# Shaping a minibinder against an ABC transporter ATP-binding protein

Target sequence: MITIKNLTVKAEGRKILDSINLEIKDREKVVLFGPNGCGKSTLFRVIMGMNEYKVAKGDVLVNGKSILSRSIDERVKLGLGYVAQKSVSIKGVTLEGLIDQYDLDYDKIKNIIDTLDIDSFLHRDINYNLSGGETKRLELFTLSLMDGIYTYLLDELDSGVDLENIGRISNYLKSISKDRSLVITTHTGAILQALKMDTAYVMLEGKIVCTRDPIETWECIKSGGYDNCVNCEKRKK

Starting binder sequence: MSERLKIYKKVAEELEELLERMKELGMAEEPSYEIVENLLQNVEDIINGEIYFNDKFFKAWVKLVKQQAEEAIEEAEEQ

Predicted structure:
């Protein structure tokens, strides 16, 4: 269980996150809606201990214990995994070459390769002309090679991805969510077309402004954009 | 400084030395040089907390890039 308690984060004297309260239960699928630049990625990066953001107030708890003093590595050992919005280019190295260095049982990872439909990418240079959907599937695959990850922080997996590839990503996420928590950020909510979520939060300008049913939230955003959430008083959670 | 961060900083120093050696051999425009530069930039981003990589994945990446660079250096020295 992850608990965000009254979290305020500053960068260069400006509040990026303002009094965030949010809970991720064990085996819960949480969607965080918000426009680009509202603080979604900052929240994930603060949870992971990335970037030198200043936590001015509040806390981040994992199983009731503060993690603010822990290194990124220690947080990963607590079971936190992160797929960033921005993809990292890797030149001169193929996915197959990296897999061979892992000394893994190929039969064991073959099911993941088939589910994500990445077999055709194994012999390609990773930093070479990948679509948004291909990149997202490769990033999920590389995260799957890590043992002991029980909470996946997934930053805009549906950005720049067509419906077919959203379906492949969602099928993989369904398979691993039986014993893991997922927190997915989205601007458009396209991931909800293929993946049932348990809880929705809406972030605007570094604040949680709404929590309600994920489908209702998505329909509200689709019909009138985030302006519909500016004066929302439906839930304080 | 964490032991993990010390390891990444040591790798950055090794890659900087490798790039200098390659530059002295006239390899600055070679694809192998660009591959080492790309890795160094990502290592610096990890050190600065801008990105995260799995340590096992990172070790494999460094190993493969170094092997490719050493092969390219050997070819250049034979000519």
């Amino acid at each position: 269980m992850i608990t965000i308690k009254n979290l305020t984060v500053k960068a260069e004297g400006r509040k990026i996150l303002d009094s965030i309260n949010l809970e991720i239960k064990d085996r819960e699928k949480v969607v965080l809606f918000g426009p680009n630049g509202c603080g979604k990625s900052t929240l994930f990066r603060v949870i992971m201990g990335m970037n030198e953001y200043k936590v001015a107030k509040g806390d981040v708890l994992v199983n009731g214990k503060s993690i603010l003093s822990r290194s990124i590595d220690e947080r990963v050992k607590l079971g936190l995994g992160y797929v960033a919005q921005k993809s990292v280019s890797i030149k001169g190295v193929t996915l197959e070459g990296l897999i061979d260095q892992y000394d893994l049982d190929y039969d064991k990872i073959k099911n993941i390769i088939d589910t994500l439909d990445i077999d055709s990418f194994l012999h390609r240079d990773i930093n070479y002309n990948l679509s948004g959907g291909e990149t997202k599937r490769l990033e999920l695959f590389t995260l799957s090679l890590m043992d002991g990850i029980y909470t996946y922080l997934l930053d805009e997996l549906d950005s720049g991805v067509d419906l077919e590839n959203i379906g492949r990503i969602s099928n993989y996420l369904k398979s691993i969510s039986k014993d893991r928590s997922l927190v997915i950020t989205t601007h458009t909510g396209a991931i909800l077309q293929a993946l049932k979520m348990d809880t929705a939060y809406v972030m605007l300008e570094g604040k949680i402004v709404c929590t309600r049913d994920p489908i209702e939230t998505w329909e509200c955003i689709k019909s009138g954009g985030y302006d519909n959430c500016v004066n929302c008083e439906k839930r304080k959670k | 400084m964490s032991e993990r961060l010390k390891i990444y900083k040591k790798v950055a120093e090794e890659l900087e030395e490798l790039l200098e050696r390659m530059k002295e051999l006239g390899m600055a425009e070679e694809p192998s040089y660009e591959i080492v530069e790309n890795l160094l930039q990502n290592v610096e981003d990890i050190i600065n907390g801008e990105i995260y990589f799995n340590d096992k994945f990172f070790k494999a990446w460094v190993k493969l890039v170094k092997q490719q660079a050493e092969e390219a250096i050997e070819e250049a020295e034979e000519q």

The target is an ABC transporter ATP-binding protein, or one domain of it, from the bacterial candidate phyla. The site includes nonpolar target residues such as Ile72, Val76, Ile90 and Leu98, charged ones such as Asp73, and a loop running through Lys91 and Gly92. The 79-residue binder meets it mainly with helices 2 and 3 and the loop between them.

Every structure and binding effect here is computed, and none of these binders has been made or tested. Each variant adds mutations to the baseline, the best binder design so far.

## Helix 2 and the connecting loop

The binder's Asn38 rests against target Lys91 and hydrogen-bonds to its backbone. What does changing Asn38 to Asp do?

Result: Predicted binding is about the same, and the baseline stays. Asp38 still touches Lys91 but loses the hydrogen bond. A negative charge near the lysine may offset that loss.

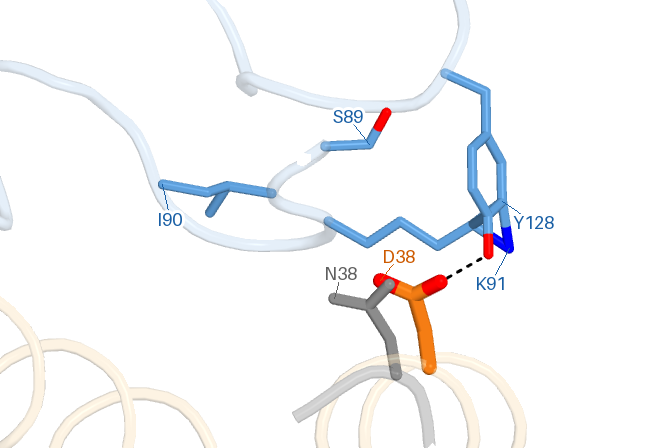
Asn38 to Asp, with the old side chain gray, the new one orange, and target Ser89, Ile90, Lys91 and Tyr128 blue. These views use one predicted model apiece and draw its polar contacts as dashes; the text goes by what most predictions agree on, which may be fewer bonds.

Nearby, the binder's Asn42 only grazes target Val88 and Ser89. How does Asn42 to Leu fare?

Result: The variant is less likely to bind, by the model, and is dropped. It cannot be placed reliably on the target, so there are no contacts to explain why.

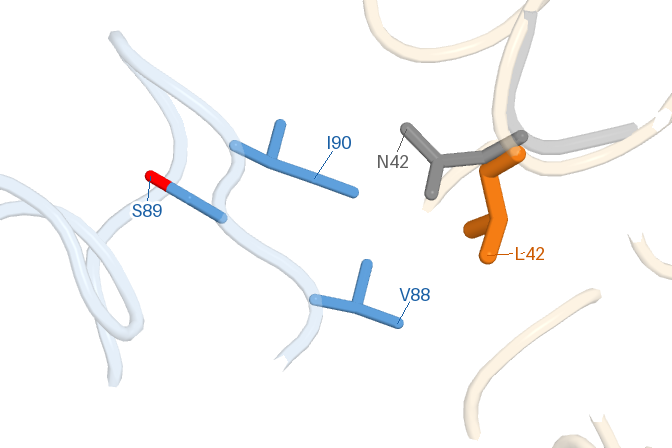
Asn42 to Leu beside target Val88, Ser89 and Ile90.

Binder Phe53 lies against target Ile90, while binder Gln68, in helix 3, hydrogen-bonds to the backbone of target Gly92. What follows from Phe53 to Ile together with Gln68 to Glu?

Result: The predicted effect is roughly neutral, and neither mutation is kept. Ile53 rests on target Val88, and Glu68 has no stable partner. A new hydrogen bond from binder Asn42 to the backbone of target Ser89 may help balance the losses.

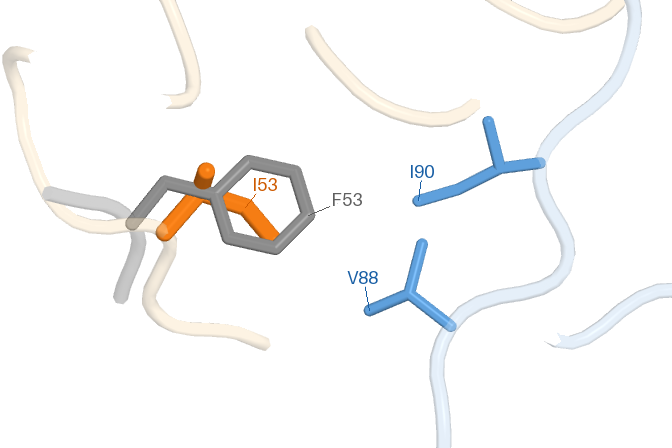
Phe53 to Ile with target Val88 and Ile90.

## Along helix 3

At the start of helix 3, the binder's Asp55 sits close to target Asp73. What happens on changing Asp55 to Pro?

Result: This variant is predicted to bind more tightly and becomes the baseline. Pro55 settles against target Ile72 and Val76. The likely benefit is that repulsion between negative charges gives way to nonpolar contact, and proline is usually well tolerated in a helix's first turn. Other contacts shift too: binder Tyr52 trades Ile72 and Val76 for target Met48 and Tyr82, and binder Asn42 gains a hydrogen bond to the backbone of target Ser89.

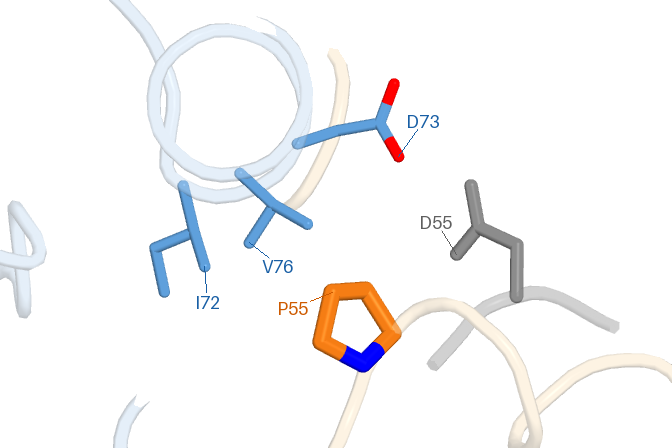
Asp55 to Pro near target Ile72, Asp73 and Val76.

The binder's loop residue Ile51 touches target Val88, and its Ala60, in helix 3, touches target Gln101 and Tyr102. What comes of pairing Ile51 to Val with Ala60 to Pro?

Result: The calculation has no clear preference, so the baseline stands. Both new residues keep the same partners. Proline this far into a helix often carries a cost, but no net penalty appears for the pair.

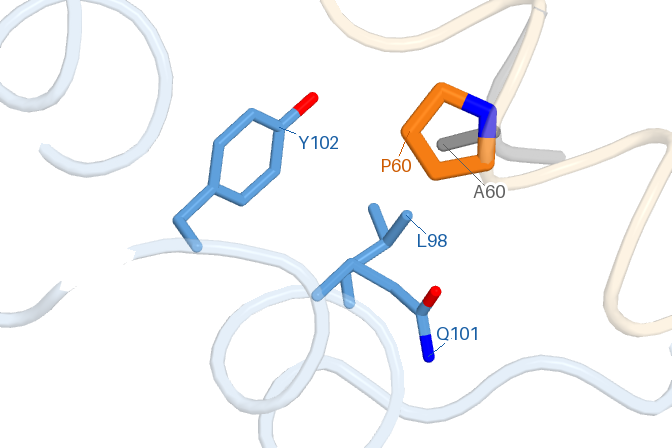
Ala60 to Pro with target Leu98, Gln101 and Tyr102.

Binder Phe57 contacts target Leu98, Tyr102, Thr142 and Leu145, and binder Trp61 covers target Ile90 and Val93. Where do Phe57 to Val and Trp61 to Ala lead together?

Result: The pair is favored by the calculation, and both mutations are carried forward. Val57 keeps Leu98 and Thr142, Ala61 keeps Ile90, and binder Arg4 now reaches target Ile72. The reduced contact at the mutated positions does not explain the gain. Perhaps smaller side chains let the helix seat more comfortably, though neither mutation can be credited alone.

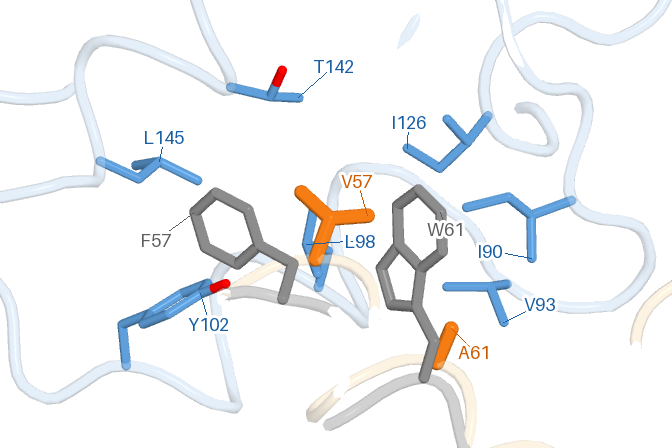
Phe57 to Val and Trp61 to Ala among target Ile90, Val93, Leu98, Tyr102, Thr142 and Leu145.

In this baseline, the binder's Ala60 touches only target Gln101. What is the effect of Ala60 to Ile?

Result: Predicted binding is stronger, and Ile60 joins the baseline. It spans target Leu98, Gln101 and Tyr102, while binder Val57 eases away from Leu98. The larger hydrocarbon probably covers nonpolar surface that alanine cannot reach.

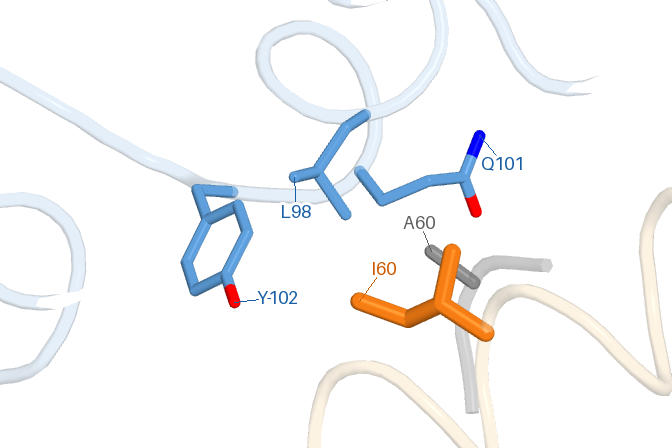
Ala60 to Ile beside target Leu98, Gln101 and Tyr102.

A turn farther along, binder Leu64 leans on target Val93 and Gln101. What if Leu64 to Asn is combined with Asn38 to Asp, at the helix 2 position that hydrogen-bonds to target Lys91?

Result: The variant is predicted to bind more weakly and is set aside. Asp38 keeps its hydrogen bond this time. Asn64 touches Val93 but not Gln101, and binder Lys63 loses its hydrogen bond to Gln101. Since Asp38 alone is about neutral in the starting design, the loss of nonpolar leucine is the likelier cause, though it is not tested separately.

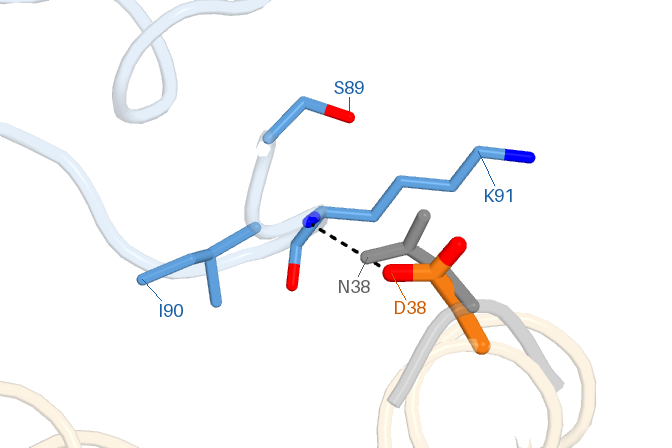
Asn38 to Asp with target Ser89, Ile90 and Lys91.

## Helix 1 and the loop around Tyr52

Leu5, in the binder's first helix, just brushes target Asn51. Does Leu5 to Val matter?

Result: Predicted binding hardly moves, and leucine stays. Val5 makes no lasting contact with the target, which suggests that this position adds little to the interface.

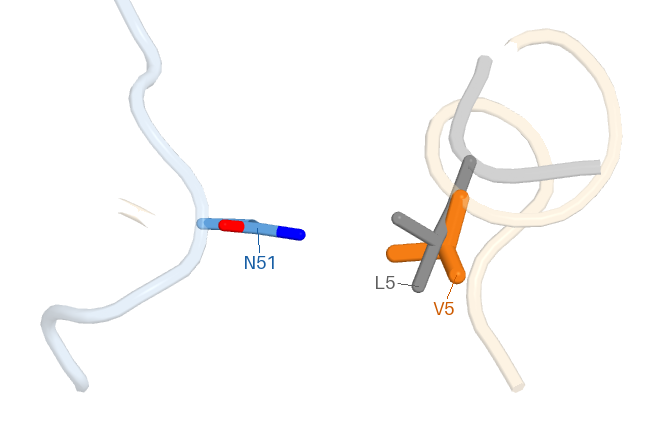
Leu5 to Val near target Asn51.

Binder Arg4 now has no stable target partner, while the loop's Tyr52 sits among target Met48, Met50, Ile72 and Tyr82. How does the design respond to Arg4 to Tyr plus Tyr52 to Val?

Result: The predicted effect is strongly negative, and both mutations are discarded. Tyr4 touches target Asp73. Val52 keeps Met48, Ile72 and Tyr82 but loses Met50. Valine may be too short to fill the ring's space, although this pair alone cannot assign the blame.

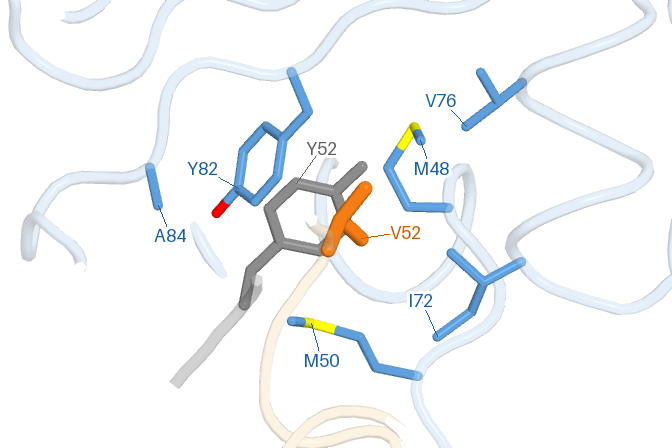
Tyr52 to Val among target Met48, Met50, Ile72 and Tyr82.

Back at binder Leu5, with its glancing contact to target Asn51, what does the polar replacement Leu5 to Asn do?

Result: By the model, the variant is about as likely to bind as the baseline, which is retained. Asn5 finds no consistent partner, and binder Lys56 loses touch with target Met146. As with valine, the position seems too peripheral to matter much.

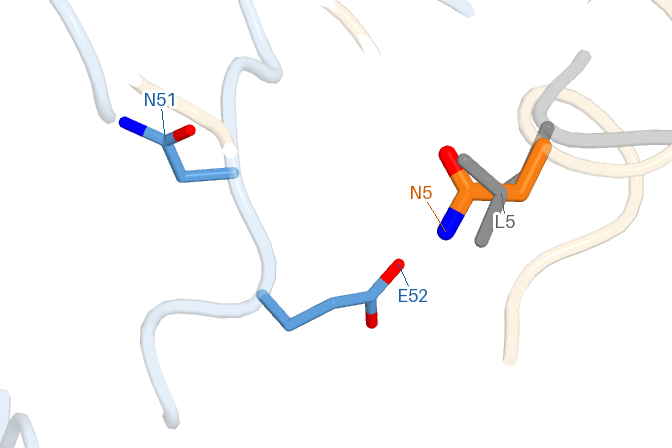
Leu5 to Asn near target Asn51 and Glu52.

What about Tyr52 to Leu on its own, replacing the binder ring that meets target Met48, Met50, Ile72 and Tyr82?

Result: Predicted binding is far weaker, so tyrosine remains. Leu52 holds Met50 and Tyr82 but loses Met48 and Ile72. Binder Ile51 also parts from target Lys86, and binder Pro55 from target Val76. Taken with the valine variant, this suggests that hydrophobicity is not enough, and that tyrosine's length and flat ring help bridge this patch.

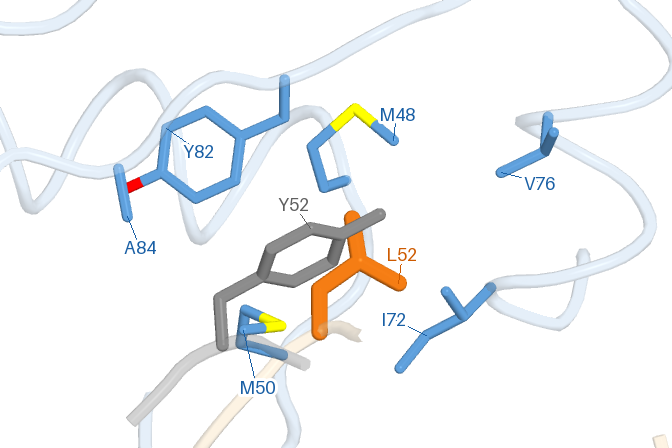
Tyr52 to Leu among target Met48, Met50, Ile72 and Tyr82.

In the same binder loop, Glu50 hydrogen-bonds through its backbone to target Arg45. What does reversing the charge, Glu50 to Lys, bring?

Result: There is little predicted change, and the mutation is not adopted. Lys50 only skims Arg45, while binder Arg4 picks up target Asp73. The salt bridge between Glu50 and Arg45 in the starting design is already absent from the baseline, which may be why the charge matters little.

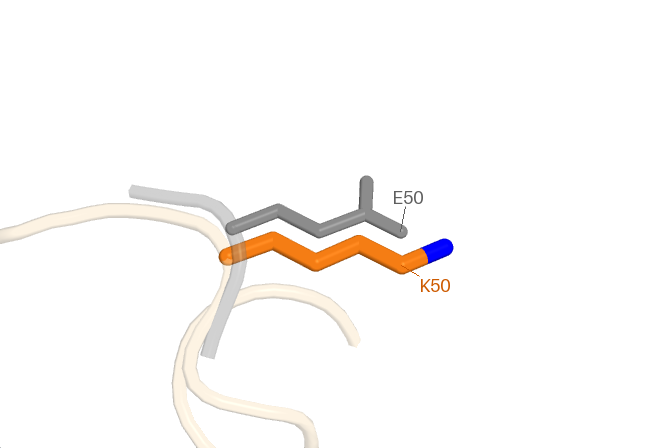
Glu50 to Lys, with no target residue close enough to be drawn.

## The middle of helix 3

The binder's Ile60 lies across target Leu98, Gln101 and Tyr102. How does Ile60 to Gln compare?

Result: It is strongly disfavored by the calculation, and isoleucine stays. Gln60 reaches Leu98 and Gln101 but not Tyr102. Its polar amide probably suits this surface poorly, so the advantage of isoleucine over alanine seems to depend on nonpolar character as well as size.

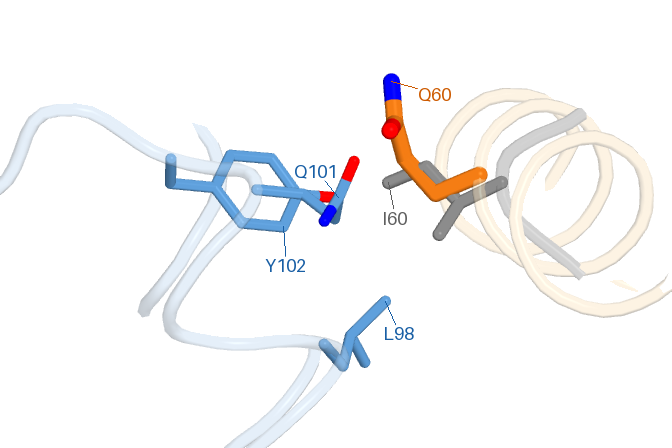
Ile60 to Gln beside target Leu98, Gln101 and Tyr102.

Binder Val57 now lightly touches target Ile90, Leu98 and Tyr102, and binder Ala61 is just within reach of target Ile90 and Val93. What happens with Val57 to Arg and Ala61 to Phe?

Result: The pair is predicted to bind more weakly and is not kept. Yet Arg57 forms a salt bridge with target Glu139 and a hydrogen bond with Thr142, and Phe61 meets target Ile90, Val93, Leu98 and Ile126. Meanwhile, binder Tyr52 loses target Ile72, and binder Pro55 loses target Val76. The added bulk may shift the binder away from more valuable contacts, but the two mutations' effects cannot be separated.

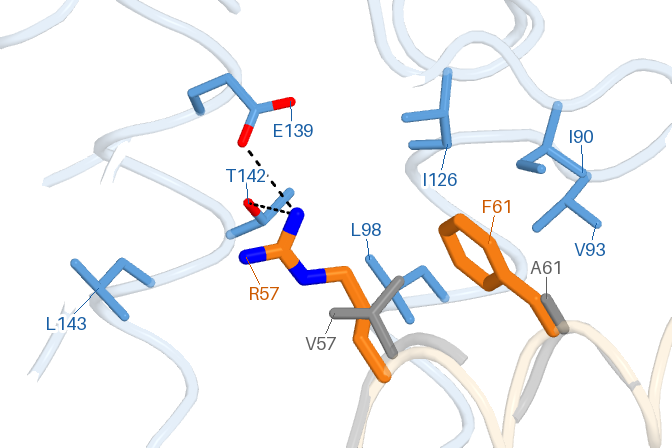
Val57 to Arg and Ala61 to Phe among target Ile90, Val93, Leu98, Ile126, Glu139 and Thr142.

And Val57 to Tyr alone, where the binder's valine grazes target Ile90, Leu98 and Tyr102?

Result: The predicted effect is negative, and the baseline holds. Tyr57 presses on target Leu98 and Ile126, and binder Asn42 gains contact with target Ile90. These added contacts do not account for the decline. Crowding is a plausible reason, since the designs with Phe, Arg or Tyr here all trail their valine counterparts.

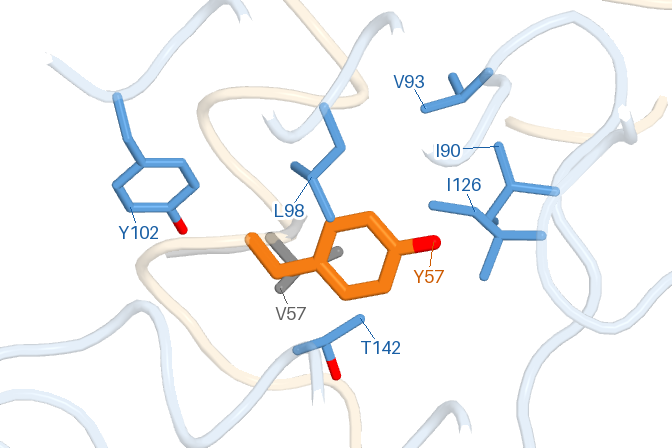
Val57 to Tyr among target Ile90, Leu98, Tyr102 and Ile126.

## The whole interface

The best design carries Asp55 to Pro, Phe57 to Val, Ala60 to Ile and Trp61 to Ala. It is predicted to bind far more tightly than the starting design, and its interface is modelled with confidence.

Final binder sequence: MSERLKIYKKVAEELEELLERMKELGMAEEPSYEIVENLLQNVEDIINGEIYFNPKVFKIAVKLVKQQAEEAIEEAEEQ

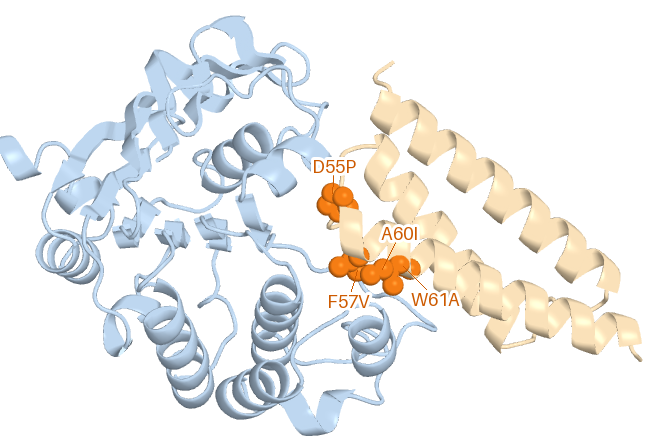
The final complex, with the target pale blue, the binder pale orange, and side chains that differ from the start as orange spheres.

What does this target want from a binder? The predictions favor tyrosine at binder position 52, against target Met48, Met50, Ile72 and Tyr82, and a branched nonpolar residue such as isoleucine at 60, against target Leu98, Gln101 and Tyr102. At 55, beside target Asp73, they prefer proline to a negative charge. They also favor small side chains at 57 and 61 taken together, and probably leucine at 64.

In the final model, binder Asn38, Asn42 and Gln68 hydrogen-bond to the backbone of target Lys91, Ser89 and Gly92, respectively. Acidic replacements at 38 and 68 appear tolerated, as do the changes tried at binder positions 5, 50, 51 and 53.

The predictions argue against leucine at 42, a smaller aliphatic residue at 52, a polar amide at 60, and bulk at 57, alone or together with bulk at 61, even when that bulk adds contacts.